Designing a minibinder for the ChsH2 rubredoxin-like zinc ribbon domain-containing protein of Acidiplasma

Target sequence: MNEMEIYSIYKDYFANSMLPYIKCKNCDYSFYYPRNRCPQCGSDKIEIKKSSGTGEIYSYTVFNNSIWAIVSFPEGFRLYMNIDSAGEPDIGKKIKIKFIDGRPYGSC

Starting binder sequence: GRNTLELFFRNGRRLRITFSAEPEANLDEEVVREYAEALARELLGENGEVVSIDPDFETVTFRVDGEEVAVPWEVVYAAAAAARAAANQ

In silico complex, binder last:
């Protein structure tokens, strides 16, 4: 599987409001960014999987009025994303993924 | 105008900086790396490091005392440029 094929699969996931991620079948490492080799062990034995779409804020940044977070997912990967928060963000707060114009955003 | 960047680390550490330089779009990774390293020195001190630079999300991940936070490329550039300009006065 080459990287172009992974990006195409990711687009299909986004179109169906699903968050994809990749799991290495050799060392069990999970990652988000499309690569056809595991960044931990270099294996090309990778599998694209559906995330639960729920994570928690690991750390966050506020720039003016915009909130951006590192979100940790139970599947073992982290993702940097914009947060649309009804209340105040906080470390450990649960985040649900939503999609706007085919782009994932965190909601809390 | 004034820009405010506030960092909230997992261990409870909190940093705030204000600066007047404007964010810069369309940066490349090599330029971002130079400014990220400068910002780490000026803002985070000896315990701060640049962990990774992500060209797909256009973020820099910093680590301070073993904890990580991500900052957008354009903000890293603007904050570093402002810090450098102040140091040259």
């Amino acid at each position: 599987m080459n990287e172009m094929e992974i990006y195409s699969i990711y687009k299909d996931y986004f179109a169906n409001s699903m968050l994809p991620y990749i799991k290495c079948k050799n060392c069990d490492y999970s990652f988000y960014y499309p690569r056809n080799r595991c960044p931990q062990c270099g294996s090309d034995k990778i599998e694209i999987k559906k995330s639960s779409g729920t994570g928690e804020i690991y750390s966050y940044t506020v720039f003016n009025n915009s909130i951006w977070a590192i979100v940790s997912f139970p599947e073992g990967f982290r993702l940097y994303m914009n947060i649309d928060s009804a209340g105040e963000p906080d470390i450990g707060k649960k985040i649900k993924i939503k999609f706007i114009d085919g782009r994932p955003y965190g909601s809390c | 105008g004034r820009n405010t960047l506030e960092l909230f680390f997992r261990n409870g550490r909190r940093l705030r900086i204000t600066f007047s330089a404007e964010p810069e779009a369309n940066l490349d990774e090599e330029v971002v790396r130079e400014y990220a390293e400068a910002l780490a020195r000026e803002l985070l001190g000896e315990n701060g490091e640049v962990v990774s630079i992500d060209p797909d999300f256009e973020t820099v991940t910093f680590r301070v005392d073993g904890e990580e936070v991500a900052v957008p490329w354009e903000v890293v550039y603007a904050a570093a440029a402002a810090a450098r300009a102040a140091a040259n006065q």

All structures and binding changes described here are a computational model's predictions, not experimental observations.

1. Q: In the starting binder, our current lead, loop residue Arg10 rests against the target's Tyr58 and Ile91. What happens to predicted binding with Arg10Glu? A: It decreases sharply, and the model cannot place the variant on the target with confidence. Arginine can lay its long chain and flat, positive tip against an aromatic ring. Glutamate is shorter and negative, so it probably covers this patch poorly.

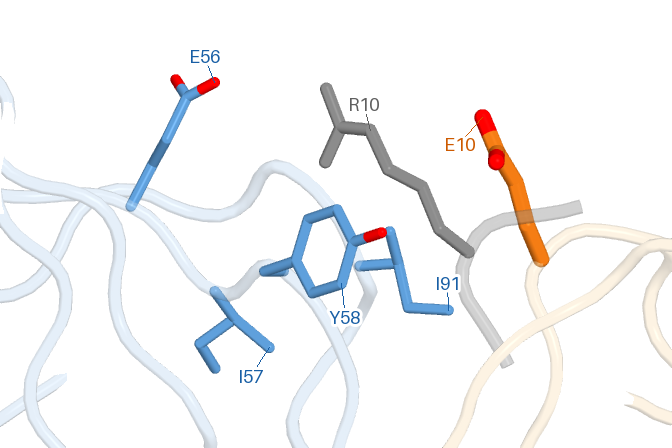
Arg10Glu near the target's Glu56, Ile57, Tyr58 and Ile91, with the old side chain in gray, the new one in orange and target residues in blue. In every panel, a dashed line is a polar contact in that particular model; the description keeps to bonds found in a majority of the models.

2. Q: Binder Ala70, in strand 5, fits against the target's Ile70 and Tyr80 and makes a backbone hydrogen bond to target Thr61. Does pairing Ala70Thr with Arg10Ile, at the loop position just tested, improve predicted binding? A: No, it is a large regression, with no reliable bound structure. Isoleucine lacks arginine's reach, and branched threonine may crowd the space that alanine fills. Either mutation, or both, could be responsible.

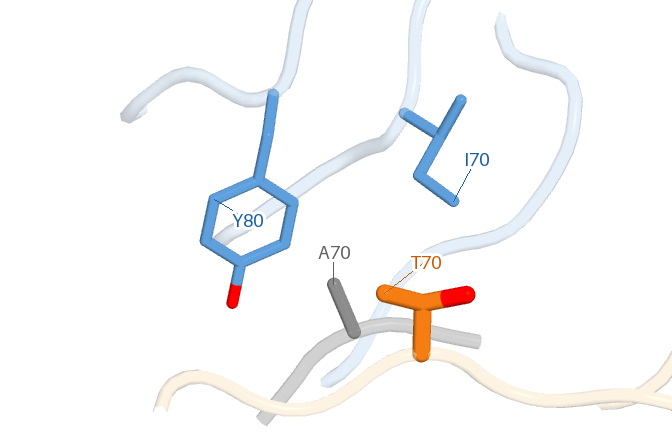
Ala70Thr beside the target's Ile70 and Tyr80.

3. Q: Binder Phe8, in strand 1, pairs its backbone with the target's Tyr60 and leans on Tyr60 and Val62. Leu44, in helix 1, has no lasting target contact. Is Phe8Lys with Leu44Ile predicted to be favourable? A: No, unfavourable. Lys8 keeps the backbone pairing and the packing on Tyr60, adds a hydrogen bond to it and forms a salt bridge with target Glu88, but it loses Val62. The polar gains may not repay the loss of the ring, although Ile44, still away from the target, could have an indirect effect.

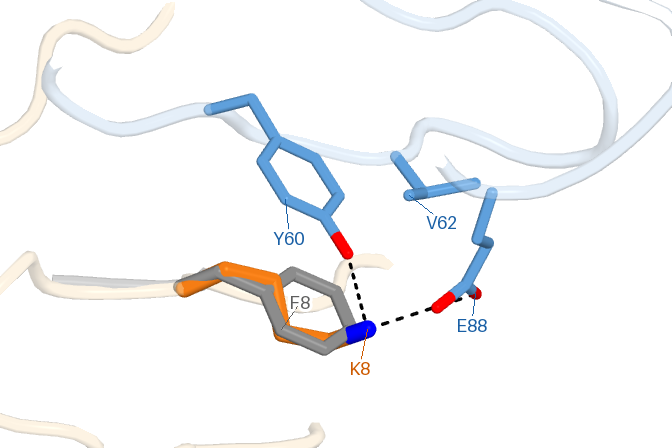
Phe8Lys with the target's Tyr60, Val62 and Glu88.

4. Q: Binder Glu68, in strand 5, forms a salt bridge with the target's Arg78 and a backbone hydrogen bond to target Ser59. What is the expected affinity change for Glu68Lys? A: A decrease. The backbone bond survives, but the salt bridge goes, and binder Pro72 comes away from target Tyr80. Replacing a complementary charge with a like charge near Arg78 is the likely cost.

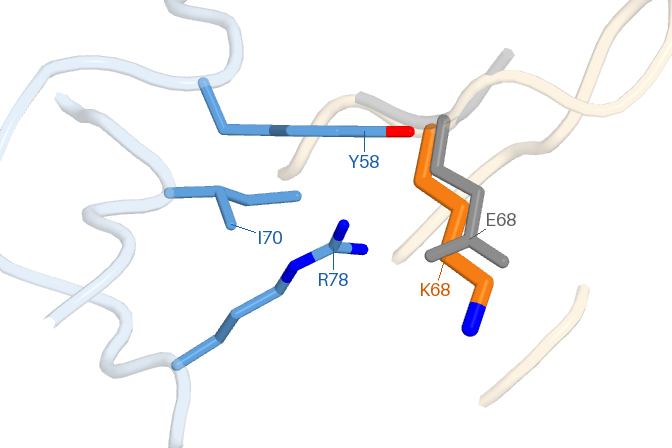
Glu68Lys with the target's Tyr58, Ile70 and Arg78.

5. Q: The current lead still has Phe8 lying on the target's Tyr60 and Val62. If Phe8Thr is introduced alone, how does modelled binding respond? A: It falls steeply, and the binder's placement becomes uncertain. Threonine generally suits strands, but it is probably too small to cover both target residues. Together with step 3, this suggests that the site favours a broad hydrophobic side chain.

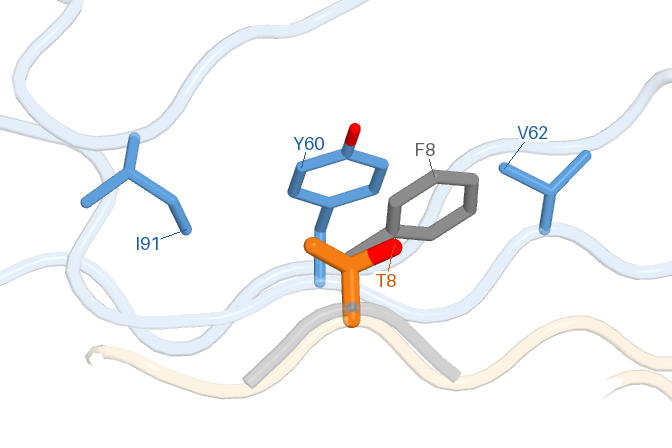
Phe8Thr near the target's Tyr60, Val62 and Ile91.

6. Q: Binder Val69, in strand 5, sits against the target's Ser59. Does Val69Ser represent an improvement in predicted binding? A: No, a large regression, and no dependable complex emerges. A polar neighbour on the target does not necessarily call for a polar partner. Valine supplies compact nonpolar bulk and favours strand geometry, so it may both fill the interface and steady this strand.

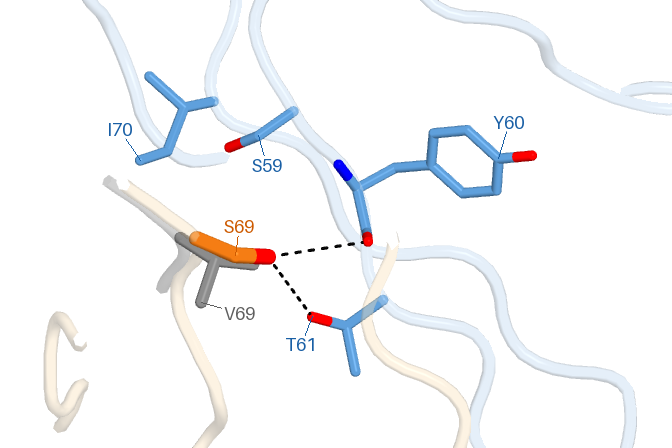
Val69Ser with the target's Ser59, Tyr60, Thr61 and Ile70.

7. Q: Also in strand 5, binder Glu67 hydrogen-bonds to the target's Tyr58, while Val69 touches target Ser59. Could Glu67Gln with Val69Arg be a favourable change in the model? A: No, it is strongly unfavourable, and the binding arrangement is left unresolved. Neutral glutamine usually accepts hydrogen bonds less strongly than glutamate, and arginine brings length and charge where a compact valine sat. This step cannot separate the two effects.

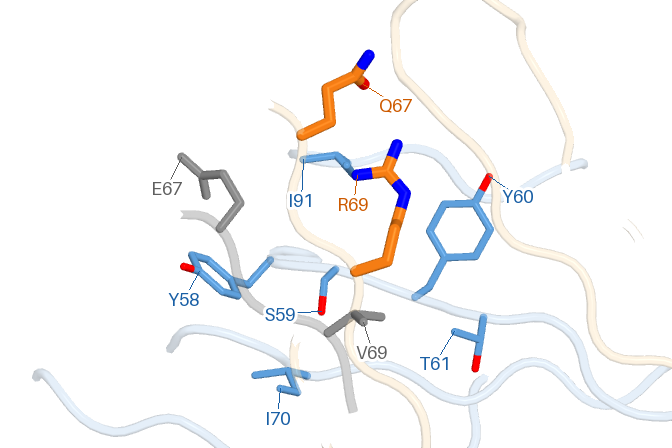
Val69Arg and Glu67Gln with the target's Tyr58, Ser59, Tyr60, Thr61, Ile70 and Ile91.

8. Q: Binder Phe8 covers the target's Tyr60 and Val62, and binder Arg10 covers the target's Tyr58 and Ile91. What affinity change is expected for Phe8Gln with Arg10Trp? A: A large decrease, with no convincing docked structure. Glutamine gives up the hydrophobic ring at position 8, while rigid tryptophan may not fit where flexible arginine did. The pair fares badly, but that does not show how tryptophan would do alone.

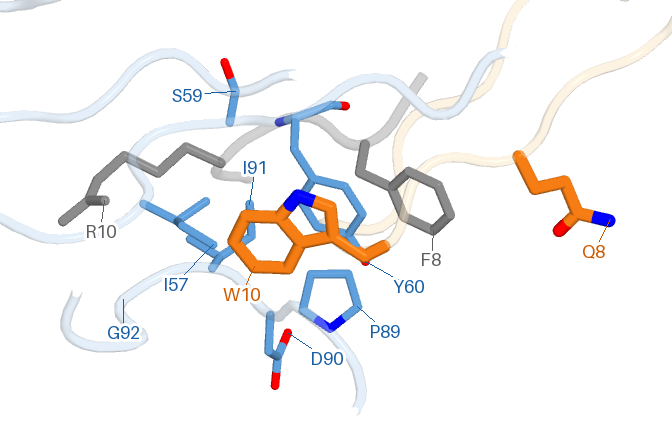
Phe8Gln and Arg10Trp, with the variant laid onto the earlier design's pose, near the target's Ile57, Ser59, Tyr60, Pro89, Asp90, Ile91 and Gly92.

9. Q: In binder strand 1, Thr4 makes backbone hydrogen bonds with the target's Asn64, and Glu6 pairs its backbone with target Val62. What happens to predicted binding with Thr4Ser and Glu6Arg? A: It increases, and this variant becomes the current lead. Both positions keep their backbone bonds, Arg6 adds a salt bridge to target Glu88, and binder Phe57 gains contact with target Tyr80. Offering a positive partner to Glu88 in place of another acid is a plausible explanation, though neither mutation is tested alone.

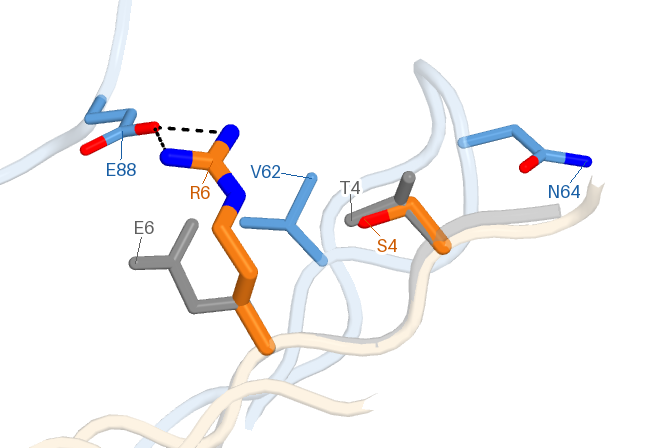
Glu6Arg and Thr4Ser with the target's Val62, Asn64 and Glu88.

10. Q: The current lead retains the hydrogen bond from binder Glu67 to the target's Tyr58. Does Glu67Arg improve modelled binding? A: No, it is a large regression, and the model settles on no trustworthy placement. Glutamate can accept a hydrogen bond from the tyrosine hydroxyl, whereas arginine's side chain is a donor and is considerably longer. A preference for an acidic acceptor here would also fit step 7.

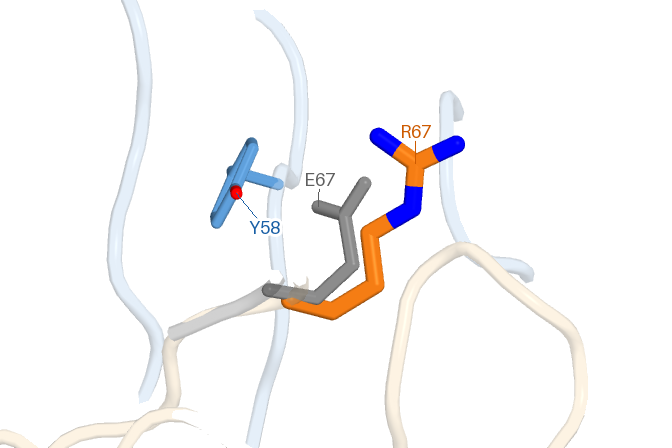
Glu67Arg beside the target's Tyr58.

11. Q: Near the start of binder strand 1, Asn3 touches the target's Phe63 and hydrogen-bonds to target Asn64. Would Asn3Gln be favourable for predicted binding? A: It is roughly neutral, so the current lead stays. Gln3 still touches Phe63, but the hydrogen bond disappears, as do those from binder Ser4 to Asn64. Since losing them costs so little, these bonds at the end of the strand probably contribute little overall.

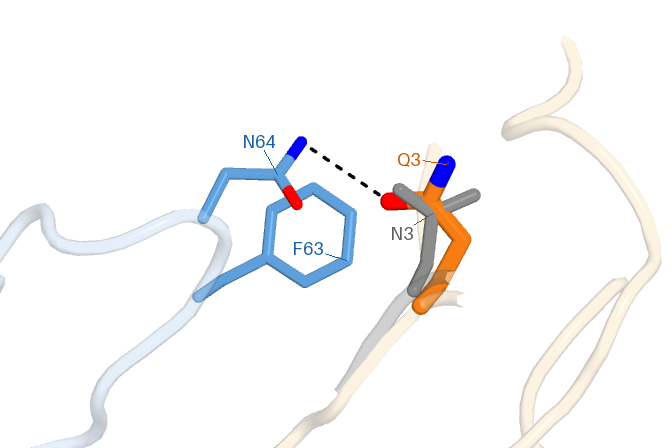
Asn3Gln with the target's Phe63 and Asn64.

12. Q: Binder Asn3 therefore still contacts the target's Phe63 and Asn64. What is the expected affinity change for Asn3Leu? A: None to speak of, and the mutation is not kept. Leu3 lies against Phe63, positions 3 and 4 again lose their bonds to Asn64, and binder Leu5 picks up target Thr61. With polar and hydrophobic replacements faring alike, position 3 appears tolerant.

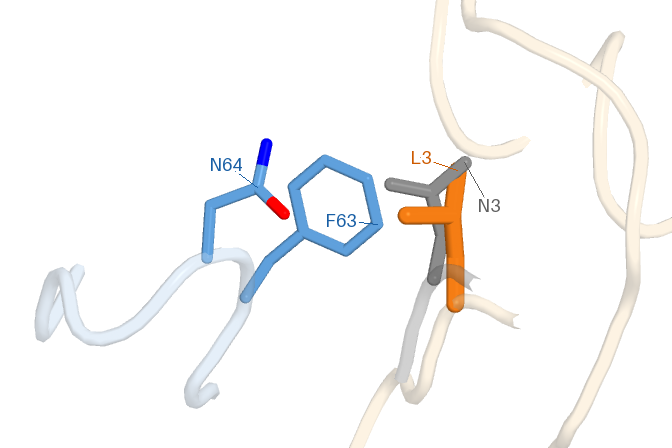
Asn3Leu with the target's Phe63 and Asn64.

13. Q: In the current lead, binder Ala70 nestles against the target's Ile70 and Tyr80. If Ala70Glu is introduced, what happens to computed binding? A: It drops greatly, leaving no reliable bound arrangement. Glutamate probably overfills a small, largely hydrophobic space and puts a charge where water has little access. A need for a small side chain would also fit the threonine variant in step 2.

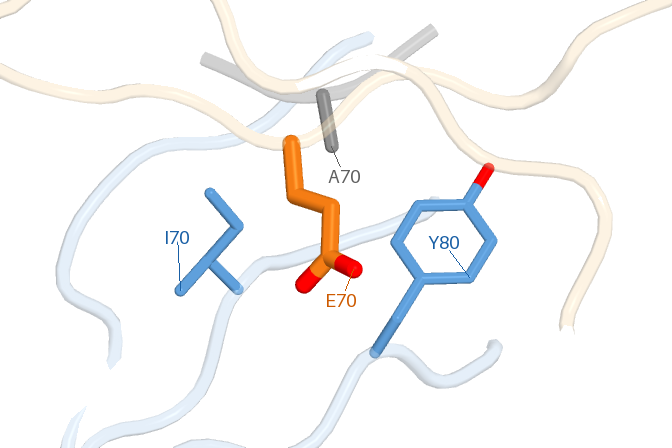
Ala70Glu, with the variant laid onto the earlier design's pose, beside the target's Ile70 and Tyr80.

14. Q: Binder Phe19, in strand 2, rests on the target's Phe63. Does Phe19Tyr represent an improvement in predicted binding? A: Yes, an improvement, and it joins Ser4 and Arg6 in the current lead. Tyr19 itself only grazes the target's Phe63 and Asn64. Elsewhere, binder Leu5 gains contact with target Thr61, binder Phe8 with target Glu88, and binder Pro72 with Phe63, while binder Asn3 loses its contacts and Ser4 its backbone pairing with Asn64. The added hydroxyl may shift how the binder sits, but Tyr19's own contacts do not explain the gain.

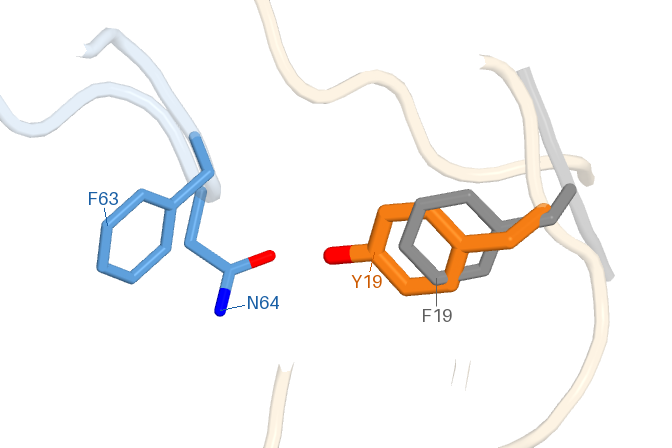
Phe19Tyr near the target's Phe63 and Asn64.

15. Q: Binder Glu74, in helix 2, makes no consistent contact with the target. Is Glu74Met predicted to be a favourable change? A: No, unfavourable, even though Met74 reaches the target's Phe63. The contacts do not account for the decline. Glutamate may help the helix or the binder's charge balance, and an extra hydrophobic contact is no guarantee of a better design.

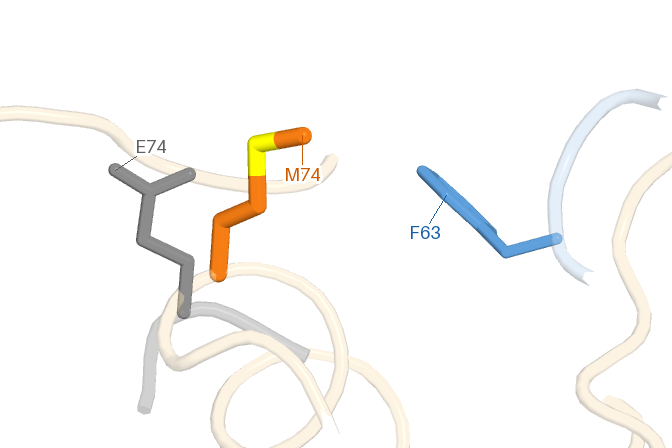
Glu74Met beside the target's Phe63.

16. Q: Next to the non-contacting Glu74, binder Val75 presses on the target's Phe63. What affinity change is expected for Glu74Met with Val75Ile? A: A decrease. Ile75 keeps the Phe63 contact, but this time Met74 has no steady partner. Binder Asp56 gains a hydrogen bond to target Tyr33, and binder Phe8 loses touch with target Glu88. Since Glu74Met alone also sets the design back, it is the likelier cause.

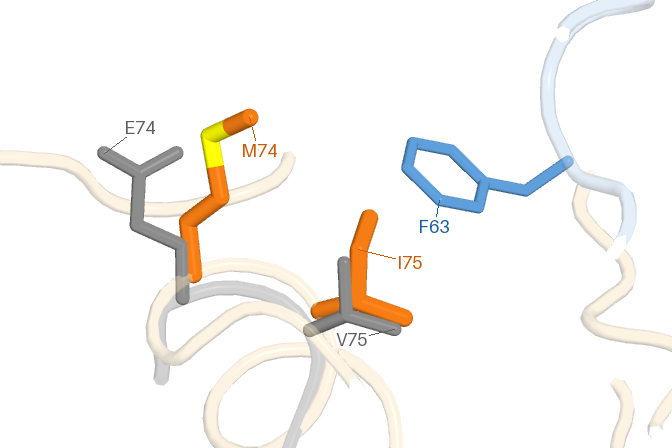
Val75Ile and Glu74Met near the target's Phe63.

17. Q: Binder Leu7, in strand 1, only brushes the target's Tyr60 and Thr61 in the current lead. What happens to predicted binding with Leu7Gln? A: It decreases sharply, and the model loses confidence in where the binder sits. Such light contacts hardly explain so large a loss. Leucine may instead support the binder's own hydrophobic core, holding the strand in position to pair with the target.

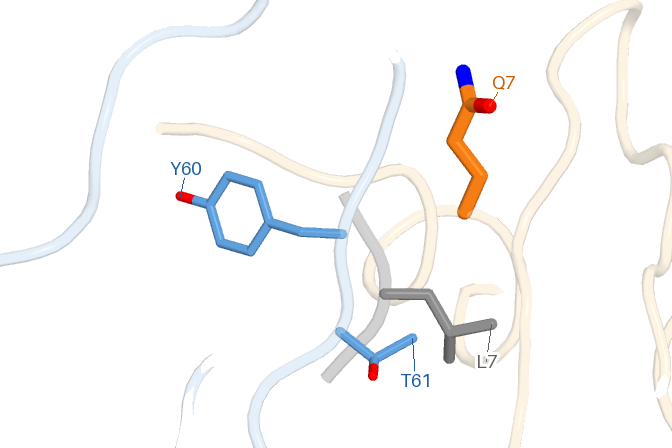
Leu7Gln, with the variant laid onto the earlier design's pose, near the target's Tyr60 and Thr61.

18. Q: Binder Val75 still lies against the target's Phe63. Does Val75Ile alone improve modelled binding? A: No, it is about the same, and the current lead keeps valine. Ile75 makes the same contact, so the extra carbon seems to be accommodated without benefit. This supports attributing the decline in step 16 mainly to Glu74Met.

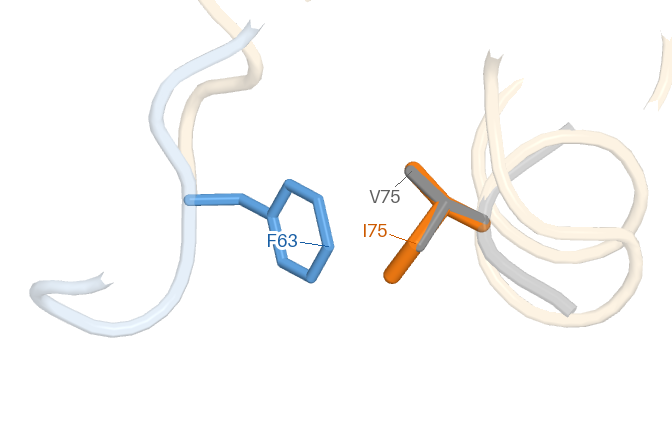
Val75Ile beside the target's Phe63.

The best design overall is the one from step 14, carrying Thr4Ser, Glu6Arg and Phe19Tyr. It ranks far above the starting binder in the predictions, and its interface is modelled with confidence.

Final binder sequence: GRNSLRLFFRNGRRLRITYSAEPEANLDEEVVREYAEALARELLGENGEVVSIDPDFETVTFRVDGEEVAVPWEVVYAAAAAARAAANQ

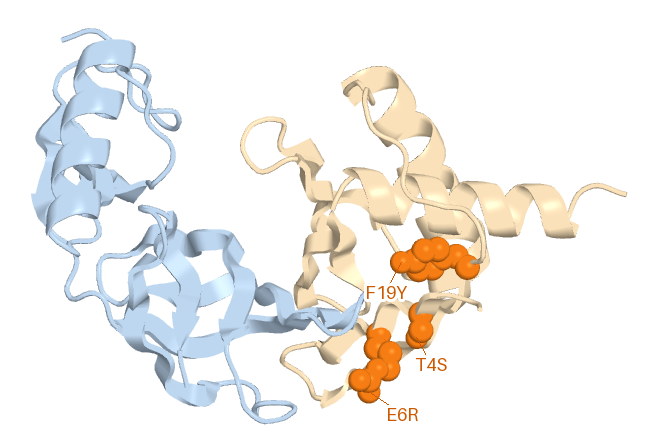
The whole final complex, with the target in pale blue, the binder in pale orange and the side chains that differ from the start as orange spheres.

For this target, the predictions favour a binder that grips the strand running from Tyr58 to Phe63. Binder positions 6 and 8 pair their backbones with the target's Val62 and Tyr60, and strand 5 adds a backbone bond to target Ser59. The preferred side chains are a broad hydrophobic ring at binder position 8, a long arginine at 10, a compact valine at 69 and a small alanine at 70, with leucine at 7 as likely structural support.

Charge appears to work best when matched locally: binder Glu68 with target Arg78, binder Glu67 with the hydroxyl of target Tyr58, and probably binder Arg6 with target Glu88. Around the target's Phe63, binder Leu5, Pro72 and Val75 supply nonpolar contact, tyrosine is favoured over phenylalanine at 19, and positions 3 and 75 tolerate the replacements tried. Binder Asp56, Phe57 and Thr59 extend the interface across the target's Tyr32, Tyr33, Arg35, Leu79 and Tyr80, but their preferences are untested.

The predictions argue against polar or charged replacements at binder positions 7, 8, 69 and 70, against reversing the charge at 10, 67 or 68, and against trading Glu74 for methionine.